The target is a bacterial plasmid stabilization protein with the sequence: MTRLVYRAAARRALAEIAAHIARESGSRSVAENFVDRLVAYCEKLASLPGLLGRPRPELGRDYRSIPFGNYVILLRYADQDGPRSGIYIVHIIHGARDIEAVSEPFDRDPDA

Its binding site spans a helix, a strand and the neighbouring loops. The starting design is a 73-residue minibinder that meets this site with two helices: MSKKDKELEEDLVEFAKQAKEAIKQISSYEGREEYKKQLKEFLKDELDATLEATGSEELYNAVKKKREEILNQ

Predicted starting complex, target first:
């Protein structure tokens, strides 16, 4: 069973996404439904085998991105072959626009 | 479609290709069929969210068609 962990930035992003959708749609239930589906999507991702998502080496060797709606889920796989294997949801951002901003504080790839 | 929609389409199609490659890691035919079923549900949930968020039926239909081609090969 793959662990699923939300980093603090990802939890804040979920709240911000809900608030944004509620304002834009005029409906709290539309916002809640989207966030619920996004969370269920992440839980389903953790149950699937393999390394999924587009590699994002600019953020680090273990980072990947997966789209959901107009958002991009930034994630990191950990411990790929054991009972502690897991997915860390690092952030959720609108499109791919701010991926480099999420690298702060950056973990530079040891490609020196 | 806008430039952003085309970039999103590319990401959504690429994700389906990566998921198809993951199927090859499953050695049993029963395991592969179960994974394909779960994967189709997973991809549908994501594509439905994309339509809700963008309102773009053009994007939805383009991705759906390409994904069916990829997953039914």
């Amino acid at each position: 069973m793959t662990r699923l962990v939300y980093r603090a930035a990802a939890r804040r992003a979920l709240a911000e996404i809900a608030a944004h959708i509620a304002r834009e749609s005029g409906s709290r239930s539309v916002a809640e439904n989207f966030v619920d589906r996004l969370v269920a999507y992440c839980e389903k991702l953790a149950s699937l085998p393999g390394l999924l998502g587009r590699p994002r080496p600019e953020l680090g060797r273990d980072y990947r991105s997966i789209p959901f709606g107009n958002y991009v889920i930034l994630l990191r796989y950990a411990d790929q072959d054991g009972p502690r294997s897991g997915i860390y949801i690092v952030h959720i951002i609108h499109g791919a626009r701010d991926i480099e901003a999420v690298s702060e504080p950056f973990d530079r790839d040891p490609d020196a | 479609m806008s430039k952003k929609d085309k970039e999103l389409e590319e990401d959504l199609v690429e994700f389906a290709k990566q998921a198809k490659e993951a199927i090859k890691q499953i050695s049993s035919y029963e395991g592969r069929e179960e994974y394909k079923k779960q994967l189709k549900e997973f991809l549908k949930d994501e594509l439905d969210a994309t339509l809700e968020a963008t309102g773009s039926e053009e994007l939805y239909n383009a991705v759906k068609k390409k994904r069916e081609e990829i997953l039914n090969q």

On the target, the helix presents R37, Y41, K44 and L45, the strand runs from R64 to F68, and the loops supply L48 to R54, G69 and N70. All structures and binding outcomes described here come from computation rather than measurement.

The first round makes the mutation E46K in the binder's second helix, where glutamate rests against target Y41. The prediction counts against it, and the starting design stays. No reliable bound arrangement emerges, so contacts cannot explain the loss.

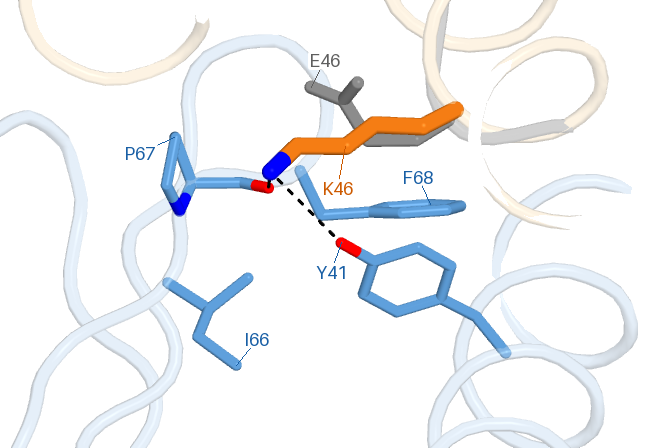
E46K is shown with the old side chain gray, the new one orange, and target Y41, I66, P67 and F68 blue. These views use one predicted model apiece and draw its polar contacts as dashes; a bond that most other predictions lack is treated as absent in the text.

Round two combines A19G, at an alanine grazing target L52, with E52D, at a glutamate salt-bridged to target R37. In the model this mutant looks no different overall, and it is not kept. Glycine still grazes L52 and aspartate still pairs with R37, which probably explains the tie.

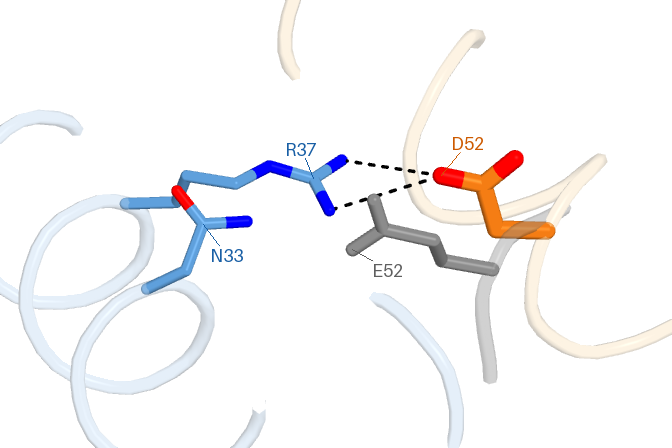
E52D is shown with target N33 and R37.

Round three introduces E46Q, again replacing the glutamate against target Y41. The computed verdict is a large gain, making this the best design so far. Glutamine keeps that contact and adds a hydrogen bond to the backbone of target P67. Its amide can donate to a backbone carbonyl, as a charged carboxylate cannot, and is probably less costly to bury.

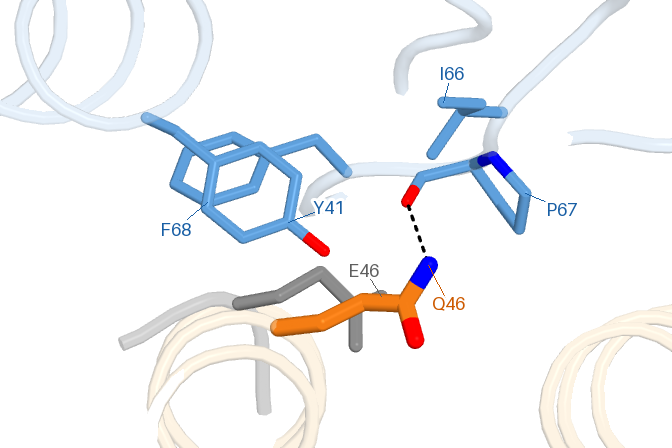
E46Q is shown with target Y41, I66, P67 and F68.

Round four makes E52D alone, shortening the partner of target R37. Predicted affinity is similar to that of the best design so far, and glutamate stays. The salt bridge survives, suggesting that either acid has sufficient reach.

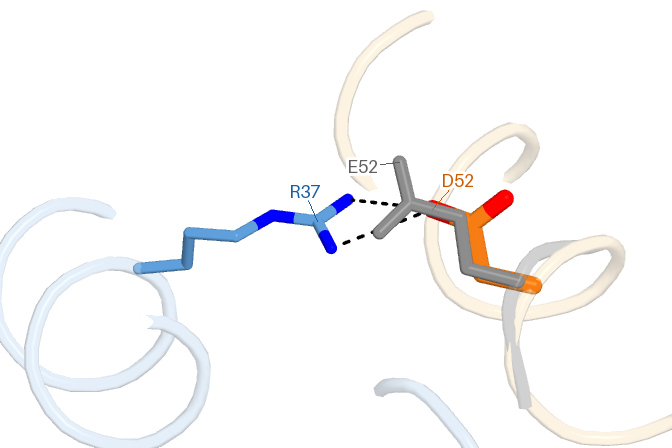
E52D is shown beside target R37.

Round five makes L12F in the binder's first helix, where leucine lies against target P67. It is a heavy loser in predicted binding and is dropped. Phenylalanine still contacts P67, so the cause is unclear, although the rigid ring may fit less comfortably.

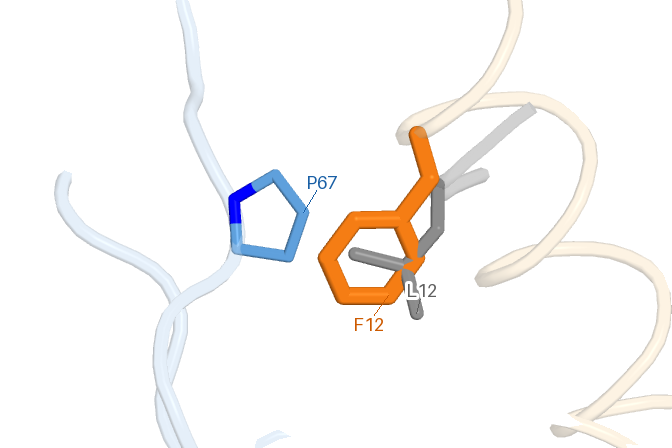
L12F is shown beside target P67.

In round six, Q46V replaces the glutamine that touches target Y41 and bonds to the P67 backbone. The modelled mutant looks like a long step backward, and glutamine stays. There is no dependable pose to inspect, but valine's side chain cannot form that hydrogen bond, a plausible cost.

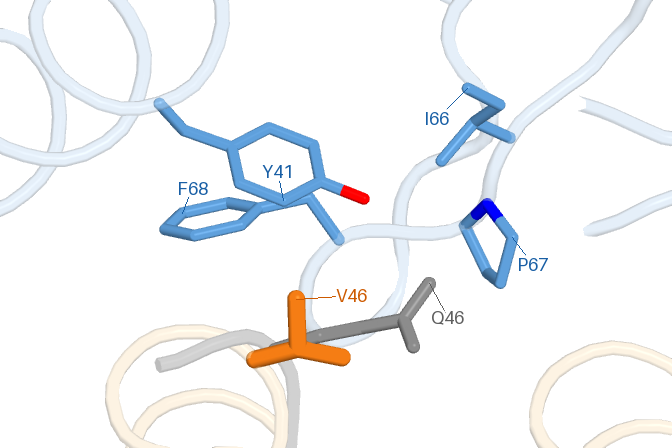
Q46V is shown with target Y41, I66, P67 and F68.

Round seven, L12I, exchanges the leucine on target P67 for its isomer. The computed verdict is a large loss, so leucine remains. Isoleucine hardly reaches the proline, suggesting that side-chain shape matters here beyond hydrophobicity alone.

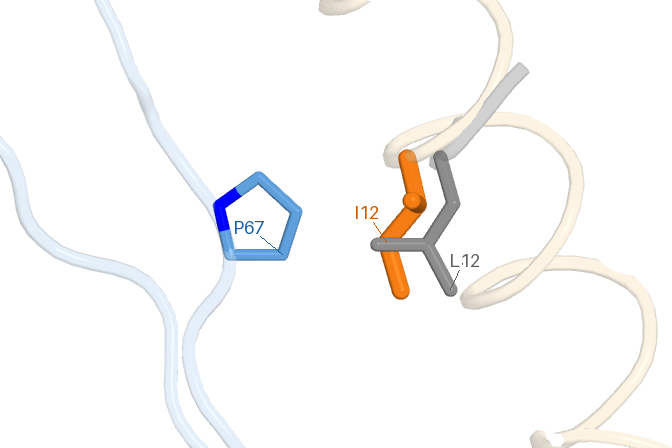
L12I is shown beside target P67.

Round eight makes F42V, where phenylalanine contacts target Y41, K44, L45 and L48, and its backbone hydrogen-bonds to Y41. Predicted affinity is higher, and the variant becomes the best design so far. Valine gives up that bond and the L45 contact but retains the other packing, while binder F15 now reaches target L45 and binder L8 meets target P67. The smaller residue may let the first helix settle against the site.

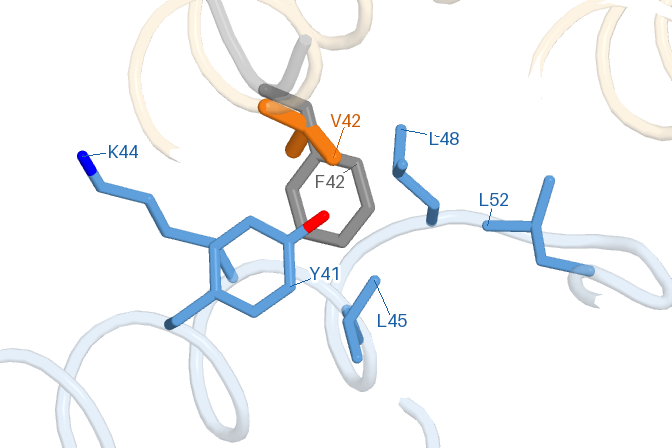
F42V is shown among target Y41, K44, L45, L48 and L52.

In round nine, D11L replaces an aspartate that forms a salt bridge with target R54 and touches target P67. The mutation loses in predicted binding and is set aside. Leucine lies against R54 but cannot pair with its charge, which probably outweighs the new hydrogen bonds from binder Q18 to the target backbone.

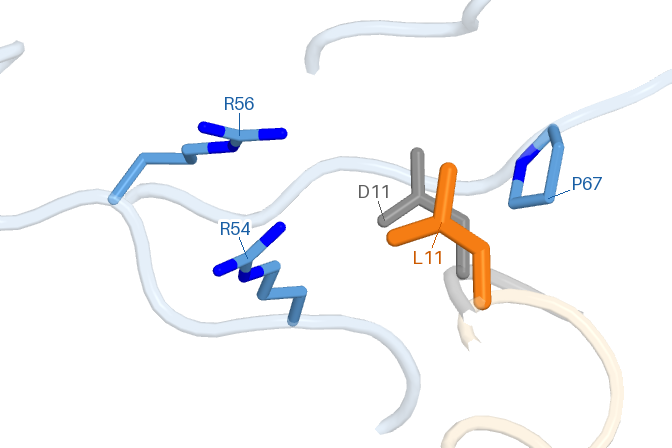
D11L is shown with target R54, R56 and P67.

Round ten applies L12Y to the leucine on target P67. This looks like a step backward in the model and is not retained. Tyrosine keeps the contact, but P67 loses its packing with binder L8 and its hydrogen bond from binder Q46, suggesting that the ring disturbs its neighbours.

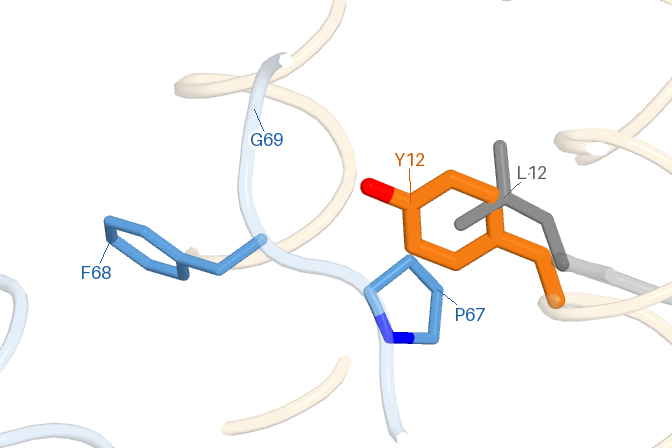
L12Y is shown with target P67, F68 and G69.

Round eleven pairs L8V, at a leucine touching target P67, with A53S, at an alanine against target G69 and N70. The computed verdict is a loss, and neither is kept. Valine has no stable target contact, whereas serine preserves the packing and bonds to the N70 backbone. The lost proline contact may be responsible, but the mutations are not separated.

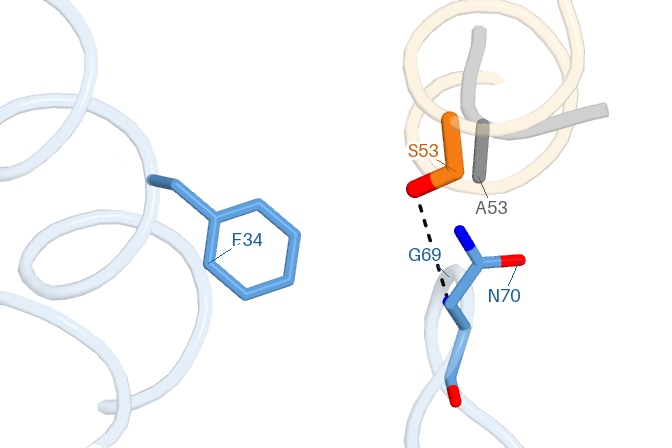
A53S is shown with target F34, G69 and N70.

Round twelve combines E14D and Q18S, where the glutamate leans on target R54 and the glutamine hydrogen-bonds to target R64. Predicted affinity rises above the best design so far, and both are carried forward. Aspartate forms a salt bridge with R54, while serine fits against target L52 and G53 and bonds to the G53 backbone. Shorter side chains seem to suit this loop, although neither can be credited alone.

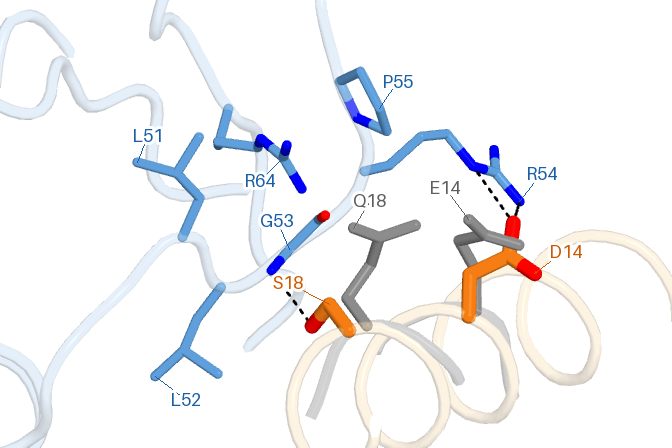
Q18S and E14D are shown with target L51 to P55 and R64.

Round thirteen makes D14E and S18E, altering those same partners of target R54, L52 and G53. The pair loses heavily in predicted binding and is rejected. Binder E14 has no lasting target contact, while binder E18 keeps the loop contacts and adds a salt bridge to target R64. That bridge apparently cannot offset the one lost at R54 and the reduced contact with target L48 and P49.

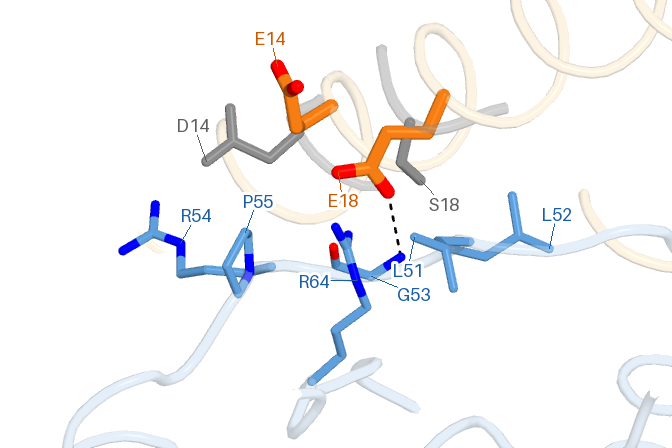
S18E and D14E are shown with target L51 to P55 and R64.

Round fourteen joins A22I, at an alanine skimming target P49 and G50, with E52Q, at the glutamate paired with target R37. The modelled mutant looks far worse and is discarded. Isoleucine finds no stable target contact. Glutamine touches target F34 and R37, with a hydrogen bond replacing the salt bridge. Either the lost charge or the added bulk at binder position 22 could be responsible.

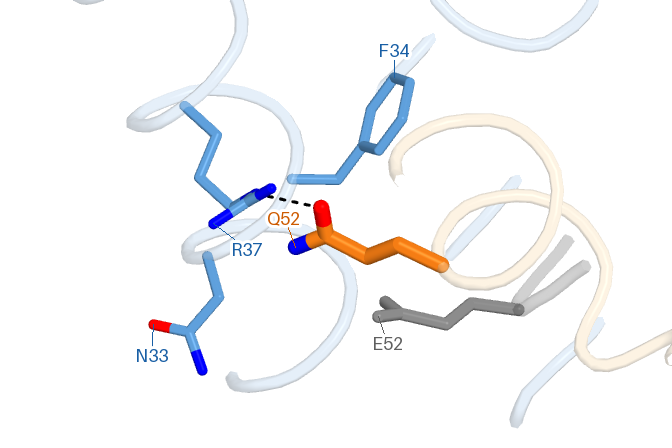
E52Q is shown with target N33, F34 and R37, the old binder superimposed on the new pose.

Round fifteen makes L8Q, changing a leucine that contacts target P67. The computed verdict is neutral, and leucine stays. Glutamine only brushes target G69 and N70, but binder Q46 now packs against P67, perhaps compensating. The leucine contact therefore seems dispensable, which weakens it as the sole explanation for round eleven.

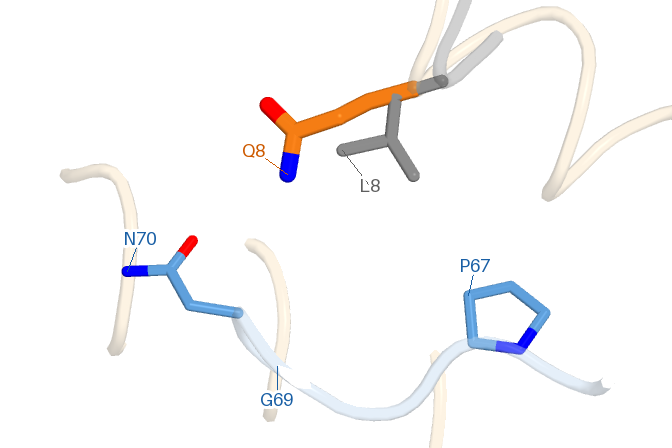
L8Q is shown with target P67, G69 and N70.

In round sixteen, E7D shortens a glutamate in marginal contact with target R54. Predicted affinity is similar, and the mutation is not adopted. Aspartate makes no persistent target contact, so there was probably little to lose.

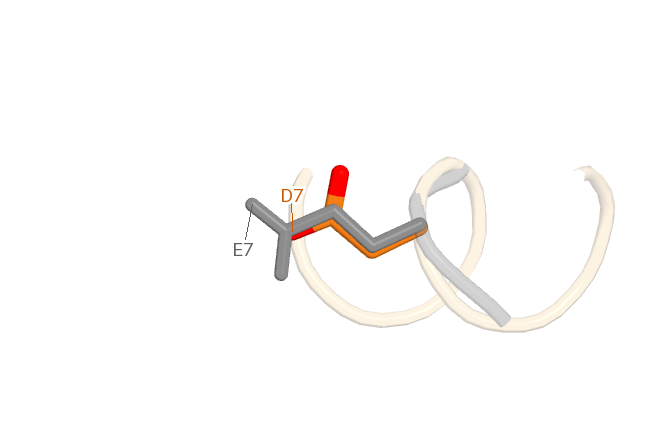
E7D is shown with no target residue near enough to draw.

Round seventeen makes T50V, at a threonine that lightly touches target G69. It is neutral for predicted binding, and threonine stays. Valine touches G69 just as lightly, suggesting that the hydroxyl contributes little.

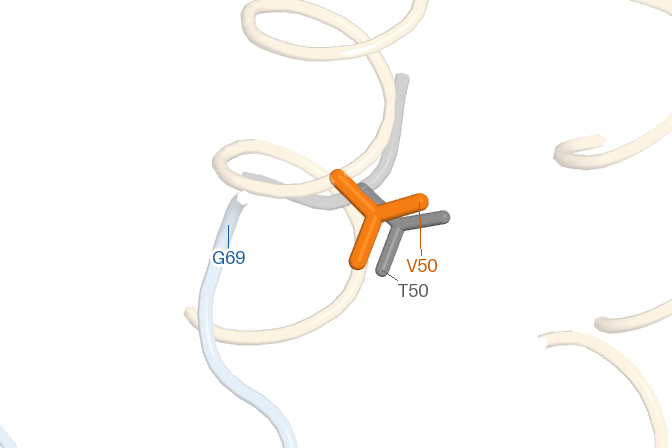
T50V is shown beside target G69.

The best design overall carries E14D, Q18S, F42V and E46Q, and has a confidently modelled interface. It ranks far above the start in predicted binding, and its sequence is: MSKKDKELEEDLVDFAKSAKEAIKQISSYEGREEYKKQLKEVLKDQLDATLEATGSEELYNAVKKKREEILNQ

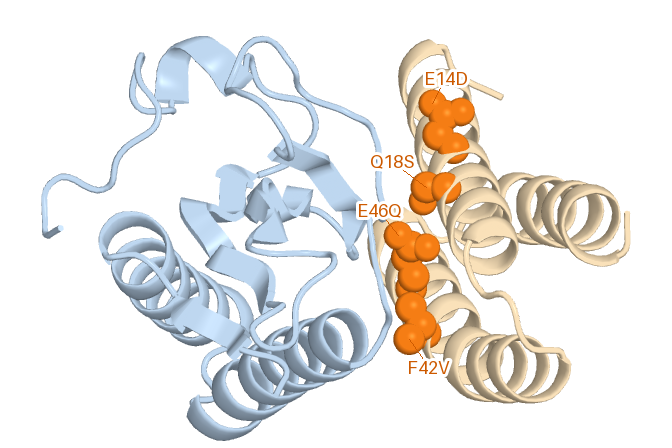
The final complex is shown with the target pale blue, the binder pale orange, and side chains that differ from the start as orange spheres.

For this target, the predictions favor a closely fitted core flanked by acidic residues. The clearest preference is for glutamine at binder position 46, which lies against target Y41 and hydrogen-bonds to the P67 backbone. Binder position 12 favors leucine against that proline, and position 42 favors valine over phenylalanine against the target helix. Binder F15, Y35, A49 and A53 add further packing, although none is varied alone.

Around this core, binder D11 and D14 pair with target R54, binder E41 and D45 with target K44, and either acid at binder position 52 with target R37. Serine at binder position 18, beside the target's G53 backbone, is favored in combination with binder D14. In the binder, the predictions argue against charged residues or valine at 46, aromatic residues or isoleucine at 12, and trading the acid at 11 for a hydrophobic side chain.